The starting design is a 112-residue nanobody set against a UDP-3-O-[3-hydroxymyristoyl] glucosamine N-acyltransferase non-repeat region domain-containing protein from a Thermoproteota archaeon. It engages the target with all three CDR loops and part of its framework.

Target sequence: MTFTNDMYPRAVSDSWEICKTLVKKGASIGANATIICNTTLGEYCMIGSGAVVTRDVPAHGLVVGNPARLVGYVCKCGQPLKDEISRDDKSIKMQCSKCNNETVISIKK

Starting nanobody: EVQLVESGGGLVQAGGSLRLSCVASGITDSDGLYAWYRQPPGNERDWVATIFRGVTDYADSVKGRFTVSRDNAKNTLYLQMNSLEPEDTATYYCWDEFNKIWGQGTLVTVSS

Predicted complex (target, then binder):
């Protein structure tokens, strides 16, 4: 994986600005992934191999590609979530077919 | 239990083409997240391509020359390699990201 420390290279500045990436509990980062600084990797998210993450990744989110895009969600056990149990206007509850854990996915705006 | 077996490697002249296959056994789910990697002689294993539900991504060094695809009916992952160059010489591995399983590898040698 590769992290970058300078979000805006500057010809007119005498200083190096250091920006931060926050990696939350259980986040999984694939080999050769690049994480652009000033991003948050949500709890138990999964970053696919080779992905270039340019934006925050929601909790349990699965992102792939360059630029990385959200293509699904994963259980804390690492398996993909497919089985929706219930839904309301703010969230989706899903059940892992392998370990049977339930995960609540936040639906925002 | 999932196992991955690569095939299709061999010796090819520069400019030629090869198609690699990765047959997955024990797979019951078409929603796998797969990647191809390669390990040049004496070097570390490098990412080549990723595929999930038709979404694909490639390393810059192979973009436009290599194509990853999947045949769900055969549980087989493919890597079509065109316009091969000597620097493509490597052992090629398939990778199952969800199950964290490597194949055993298939050697590709590109001669000038």
């Amino acid at each position: 994986m590769t992290f970058t420390n300078d979000m805006y290279p500057r010809a007119v500045s005498d200083s190096w600005e250091i920006c931060k990436t926050l990696v939350k509990k259980g986040a999984s980062i694939g080999a050769n992934a690049t994480i652009i600084c000033n991003t948050t990797l949500g709890e138990y998210c999964m970053i696919g191999s080779g992905a270039v993450v340019t934006r925050d990744v929601p909790a349990h989110g699965l992102v792939v590609g360059n630029p990385a895009r959200l293509v699904g969600y994963v259980c804390k056990c690492g398996q993909p979530l497919k089985d929706e149990i219930s839904r309301d206007d703010k969230s989706i509850k899903m059940q892992c077919s392998k370990c049977n854990n339930e995960t609540v996915i936040s639906i925002k705006k | 239990e999932v196992q991955l077996v690569e095939s299709g490697g061999g010796l090819v002249q520069a400019g030629g083409s090869l198609r690699l296959s990765c047959v997955a056994s024990g797979i019951t789910d078409s929603d796998g997240l797969y990647a191809w990697y390669r390990q040049p002689p004496g070097n570390e294993r490098d990412w080549v391509a990723t595929i999930f539900r038709g979404v694909t991504d490639y390393a810059d060094s192979v973009k436009g020359r290599f194509t990853v695809s999947r045949d769900n009916a055969k549980n087989t992952l493919y890597l079509q390699m065109n316009s091969l160059e000597p620097e493509d010489t490597a052992t090629y591995y398939c990778w199952d990201e969800f199950n964290k399983i490597w194949g055993q590898g298939t050697l590709v040698t590109v001669s000038s």

Numbering is sequential along each chain, not by an antibody scheme. Every structure and binding outcome here is a prediction, with no measurement behind it.

Framework residues Y37 and W47 lie against the target's A31, N32, S49 and G50. In CDR2, F52 and V55 cover target strand residues L62, V71 and V64. In CDR3, F98 rests on the target's M46, L62 and P80 and hydrogen-bonds through its backbone to Q79. D29 of CDR1 forms a salt bridge with target K82. Each mutant is built on the working design, the best so far.

The first mutant carries F to H at position 98, and its predicted binding is far weaker than the starting design's. No reliable pose emerges. Histidine is smaller and more polar than phenylalanine, and probably suits the nonpolar target surface of M46, L62 and P80 poorly.

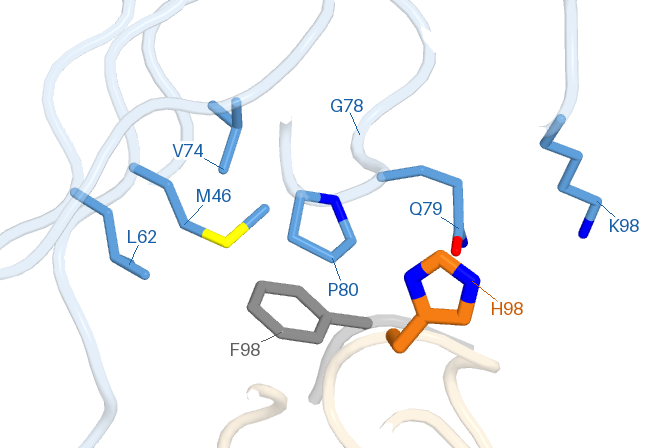
F to H at position 98 on the earlier pose, near target M46, L62 and P80, with old side chains gray, new ones orange and target residues blue. Dashes in these pictures mark polar contacts in a single prediction; the description keeps to bonds found in a majority of the models.

Computationally, D to K at position 31, D to G at 57 and F to L at 98 together weaken binding greatly. The complex cannot be placed with confidence. Lysine would face target K82 with a like charge, glycine removes a side chain beside target G65 and N66, and leucine removes the aromatic ring. Any could contribute.

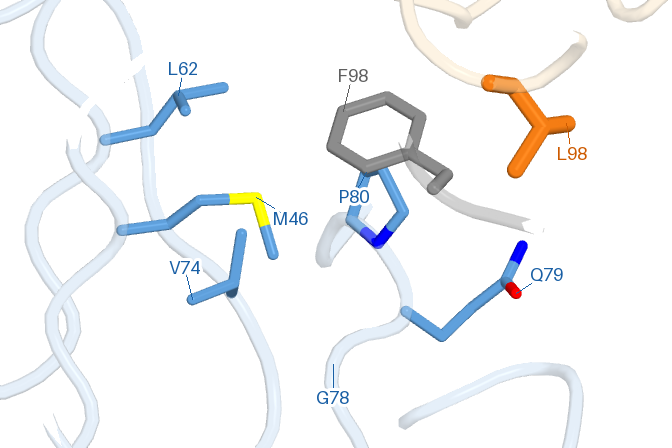
F to L at position 98, near target M46, L62 and P80.

In silico, D to Y at position 29, F to H at 98 and K to L at 100 should lower affinity sharply. The pose is again uncertain. Tyrosine cannot keep the salt bridge to target K82, and K100 only grazed target S28, but H98 alone could account for the loss.

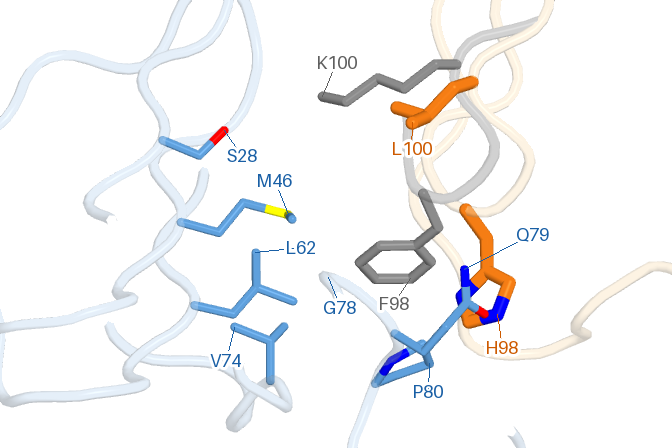
The replacements at 98 and 100 on the earlier pose, near target S28, M46 and P80.

All told, the mutant with L to E at position 33, E to D at 97 and F to Y at 98 is predicted to bind far more weakly. It has no dependable pose. CDR1's L33 lightly touched target M46, L62 and V64, so E33 and Y98 both add polarity near hydrocarbon. The shorter D97 may also miss the hydrogen bond to target S49.

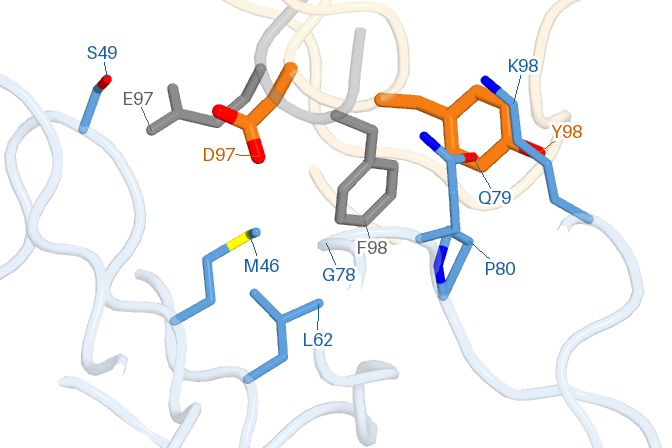
The replacements at 97 and 98 on the earlier pose, near target M46, S49 and P80.

The next mutant pairs F to L at position 52 with D to F at 57, and its modelled binding is much weaker. No convincing pose forms. Leucine may cover target L62 and V71 less well, while phenylalanine brings bulk and cannot keep aspartate's hydrogen bond to the target's N66 backbone.

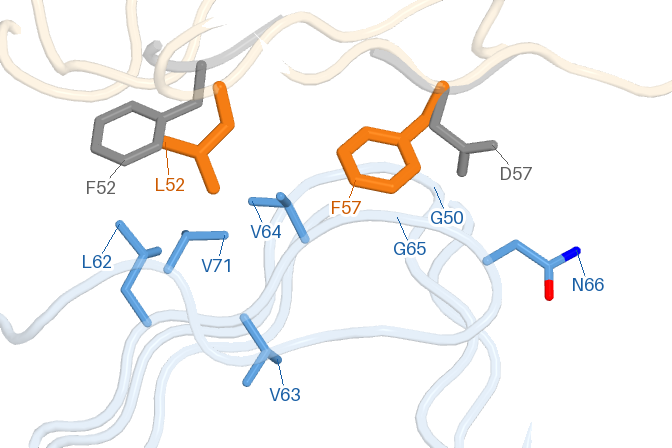
The replacements at 52 and 57 on the earlier pose, near target L62, G65, N66 and V71.

In the calculations, F to Y at position 52 with V to I at 55 strengthens binding. Tyrosine retains the ring contacts with target L62 and V71, and the longer isoleucine meets V71 where valine met V64. The pair may fit these nonpolar strands more closely, though their shares cannot be separated. This becomes the working design.

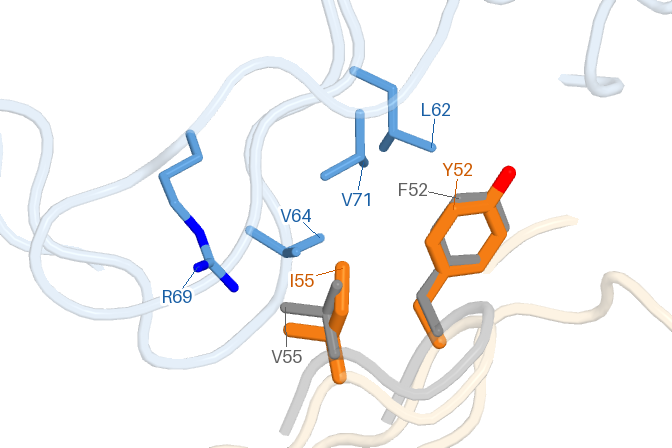
The replacements at 52 and 55, near target L62, V64 and V71.

In silico, L to P at position 33 should reduce affinity severely. No trustworthy pose remains. Leucine's light contacts with target M46, L62 and V64 hardly explain so much, but proline restricts the backbone and may distort CDR1.

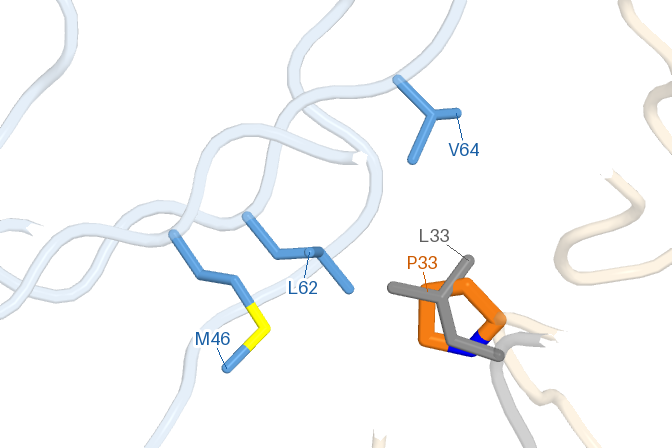
L to P at position 33 on the earlier pose, near target M46, L62 and V64.

Overall, T to S at position 50, Y back to F at 52 and F to W at 98 give far weaker predicted binding. The nanobody docks differently. Position 50 loses its hydrogen bond to the target's S49 backbone and brushes L70, F52 meets target Y73, and W98 lies on target K82. Tryptophan may be too large for the original site.

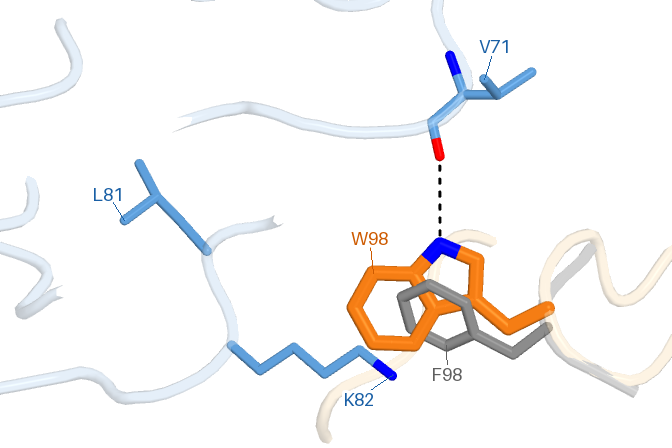
F to W at position 98, with the old binder overlaid on the new pose, near target V71, L81 and K82.

For T to L at position 50, Y to K at 52 and F to T at 98, computed binding is far below the working design's. The pose is unresolved. Two rings that covered nonpolar target residues give way to charged or polar groups, and leucine lacks the hydroxyl to bond with target S49.

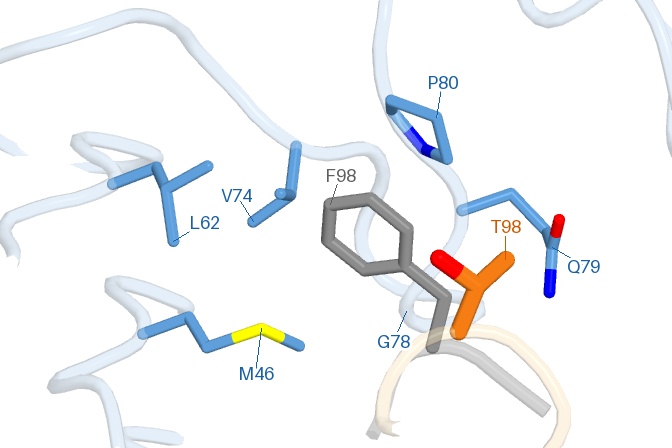
F to T at position 98 on the earlier pose, near target M46, L62 and P80.

The replacement K to R at position 100 is predicted to leave binding about the same. Both positively charged side chains only skim target S28, so this CDR3 position seems peripheral. Lysine stays.

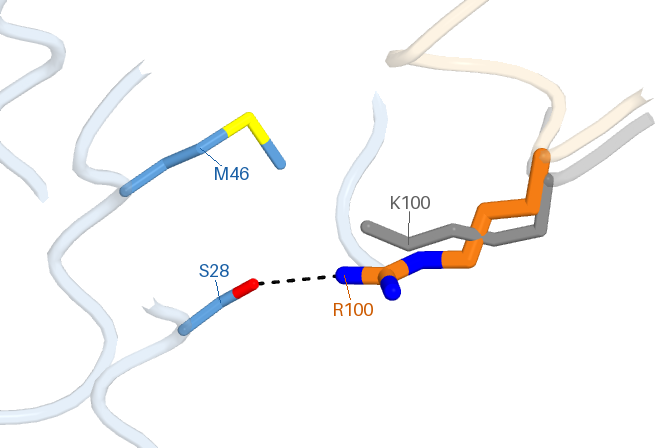
K to R at position 100, near target S28 and M46.

In silico, D to E at position 57, W to A at 95 and E to R at 97 should scarcely alter affinity. E57 adds a hydrogen bond to the target's N66 backbone. R97 trades bonds to target S49 for bonds to S28 and I47, and lies against M46. A95 loses tryptophan's faint touch on target S49. Elsewhere Y52 gains target V64, while Y37 loses target A31 and I55 loses target V71. Gains and losses apparently cancel, and none is kept.

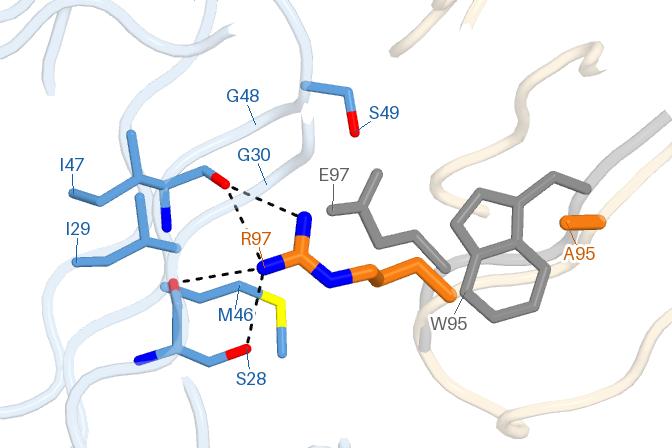
The replacements at 95 and 97, near target S28, M46, I47 and S49.

With F to A at position 98, the nanobody is expected to bind far more weakly. Its pose shifts, and alanine holds no lasting target contact. This single replacement suggests that the ring on target M46, L62 and P80 anchors the interface.

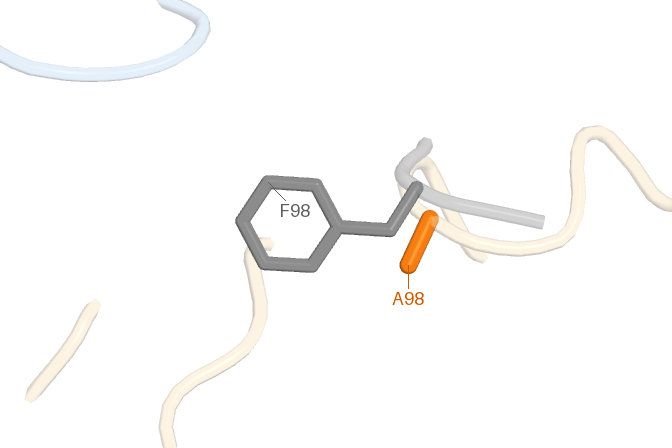
F to A at position 98, with the old binder overlaid on the new pose and no target residue near enough to draw.

The next mutant has D to T at position 57, and its predicted binding is stronger. Aspartate was packing only on target G65, whereas threonine also reaches N66. Y52 gains target V64, although I55 loses target V71 and E97 loses a hydrogen bond to target S49. A compact, uncharged side chain may be easier to bury against this loop. T57 joins the working design.

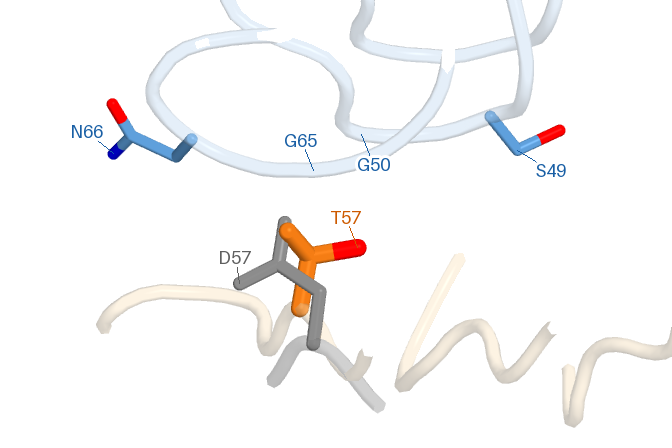
D to T at position 57, near target S49, G50, G65 and N66.

Computationally, L to Q at position 33, T to L at 50 and K to T at 100 weaken binding. Q33 still touches the target only lightly, and T100 loses target S28. L50 packs on target G48 and S49 but gives up threonine's hydrogen bond. W47 and T57 gain packing, yet Y37 loses target A31 and its bond to S49, and F98 loses target M46. Extra packing may not repay the lost bonds.

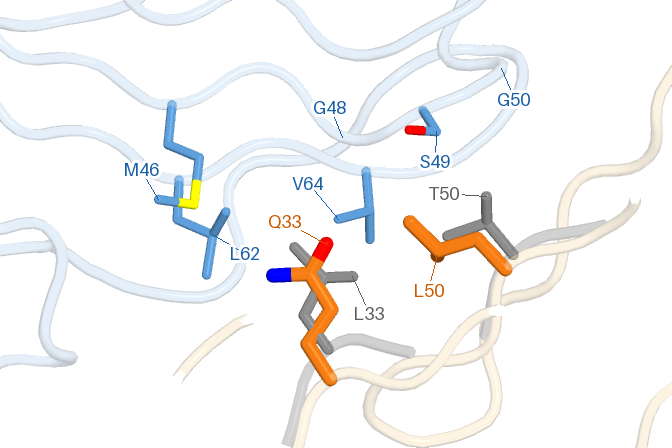
The replacements at 33 and 50, near target M46, G48, S49 and L62.

In silico, E to T at position 97 should make little difference to affinity. Glutamate now only grazes target S28, M46 and S49, and threonine grazes just M46. T57 gains target G50 while N99 loses its hydrogen bond to target Q79. The working design stands.

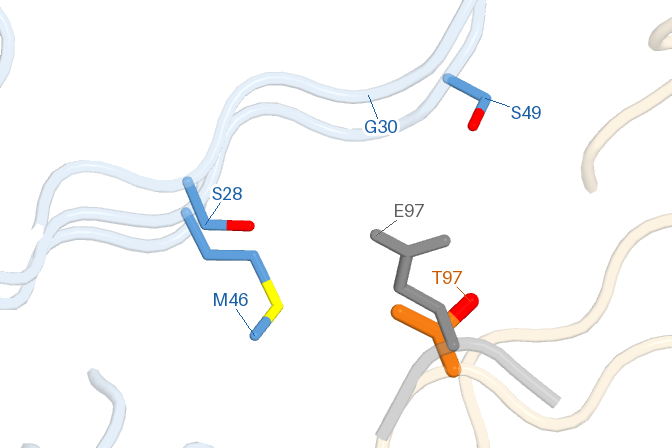
E to T at position 97, near target S28, M46 and S49.

Taken together, D to N at position 29, S to E at 30 and E to T at 97 are predicted to strengthen binding. N29 exchanges the salt bridge with target K82 for a hydrogen bond to Q79 and packing on P80. E30 comes lightly against target K82, perhaps preserving some charge attraction, and T57 again gains target G50. Since T97 alone changed little, the CDR1 pair probably matters, possibly in concert with it. All three are carried forward.

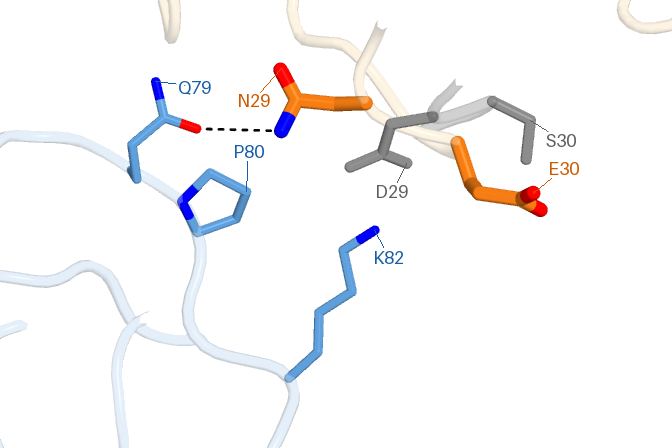
The replacements at 29 and 30, near target Q79, P80 and K82.

For L to P at position 33, T to R at 97 and F to W at 98, modelled binding is much weaker. No credible pose is found. P33 alone was enough for that earlier, and W98 may additionally crowd target M46, L62 and P80.

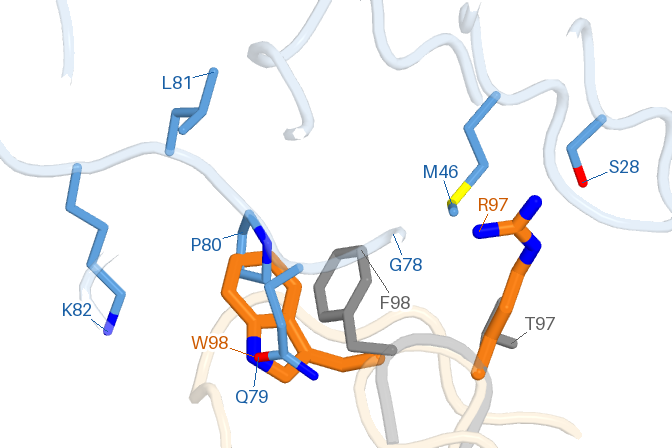
The replacements at 97 and 98 on the earlier pose, near target M46, Q79 and P80.

The best design overall carries N29, E30, Y52, I55, T57 and T97. Its predicted binding is far stronger than the starting design's, and its interface is modelled with confidence.

Final nanobody: EVQLVESGGGLVQAGGSLRLSCVASGITNEDGLYAWYRQPPGNERDWVATIYRGITTYADSVKGRFTVSRDNAKNTLYLQMNSLEPEDTATYYCWDTFNKIWGQGTLVTVSS

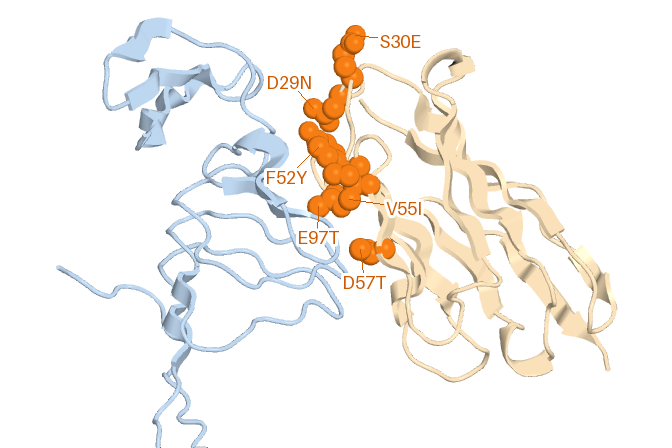
The final complex, with the target pale blue, the binder pale orange and side chains that differ from the start as orange spheres.

For this target, the predictions favor phenylalanine at binder position 98, against target M46, L62 and P80. Every mutant lacking it fares far worse, though only histidine and alanine are tested alone. They also favor an aromatic ring at 52 with a branched hydrophobic neighbor at 55, covering target L62, V64 and V71.

Around this core, the preferred contacts are mostly uncharged and polar. In the final model, Y37, T50 and T57 hydrogen-bond to target S49, with W47 packed alongside, and N29 and N99 bond to target Q79. Positions 97 and 100 appear more tolerant. The predictions argue against proline at 33 and, less directly, against removing the hydroxyl at 50 or the ring at 52.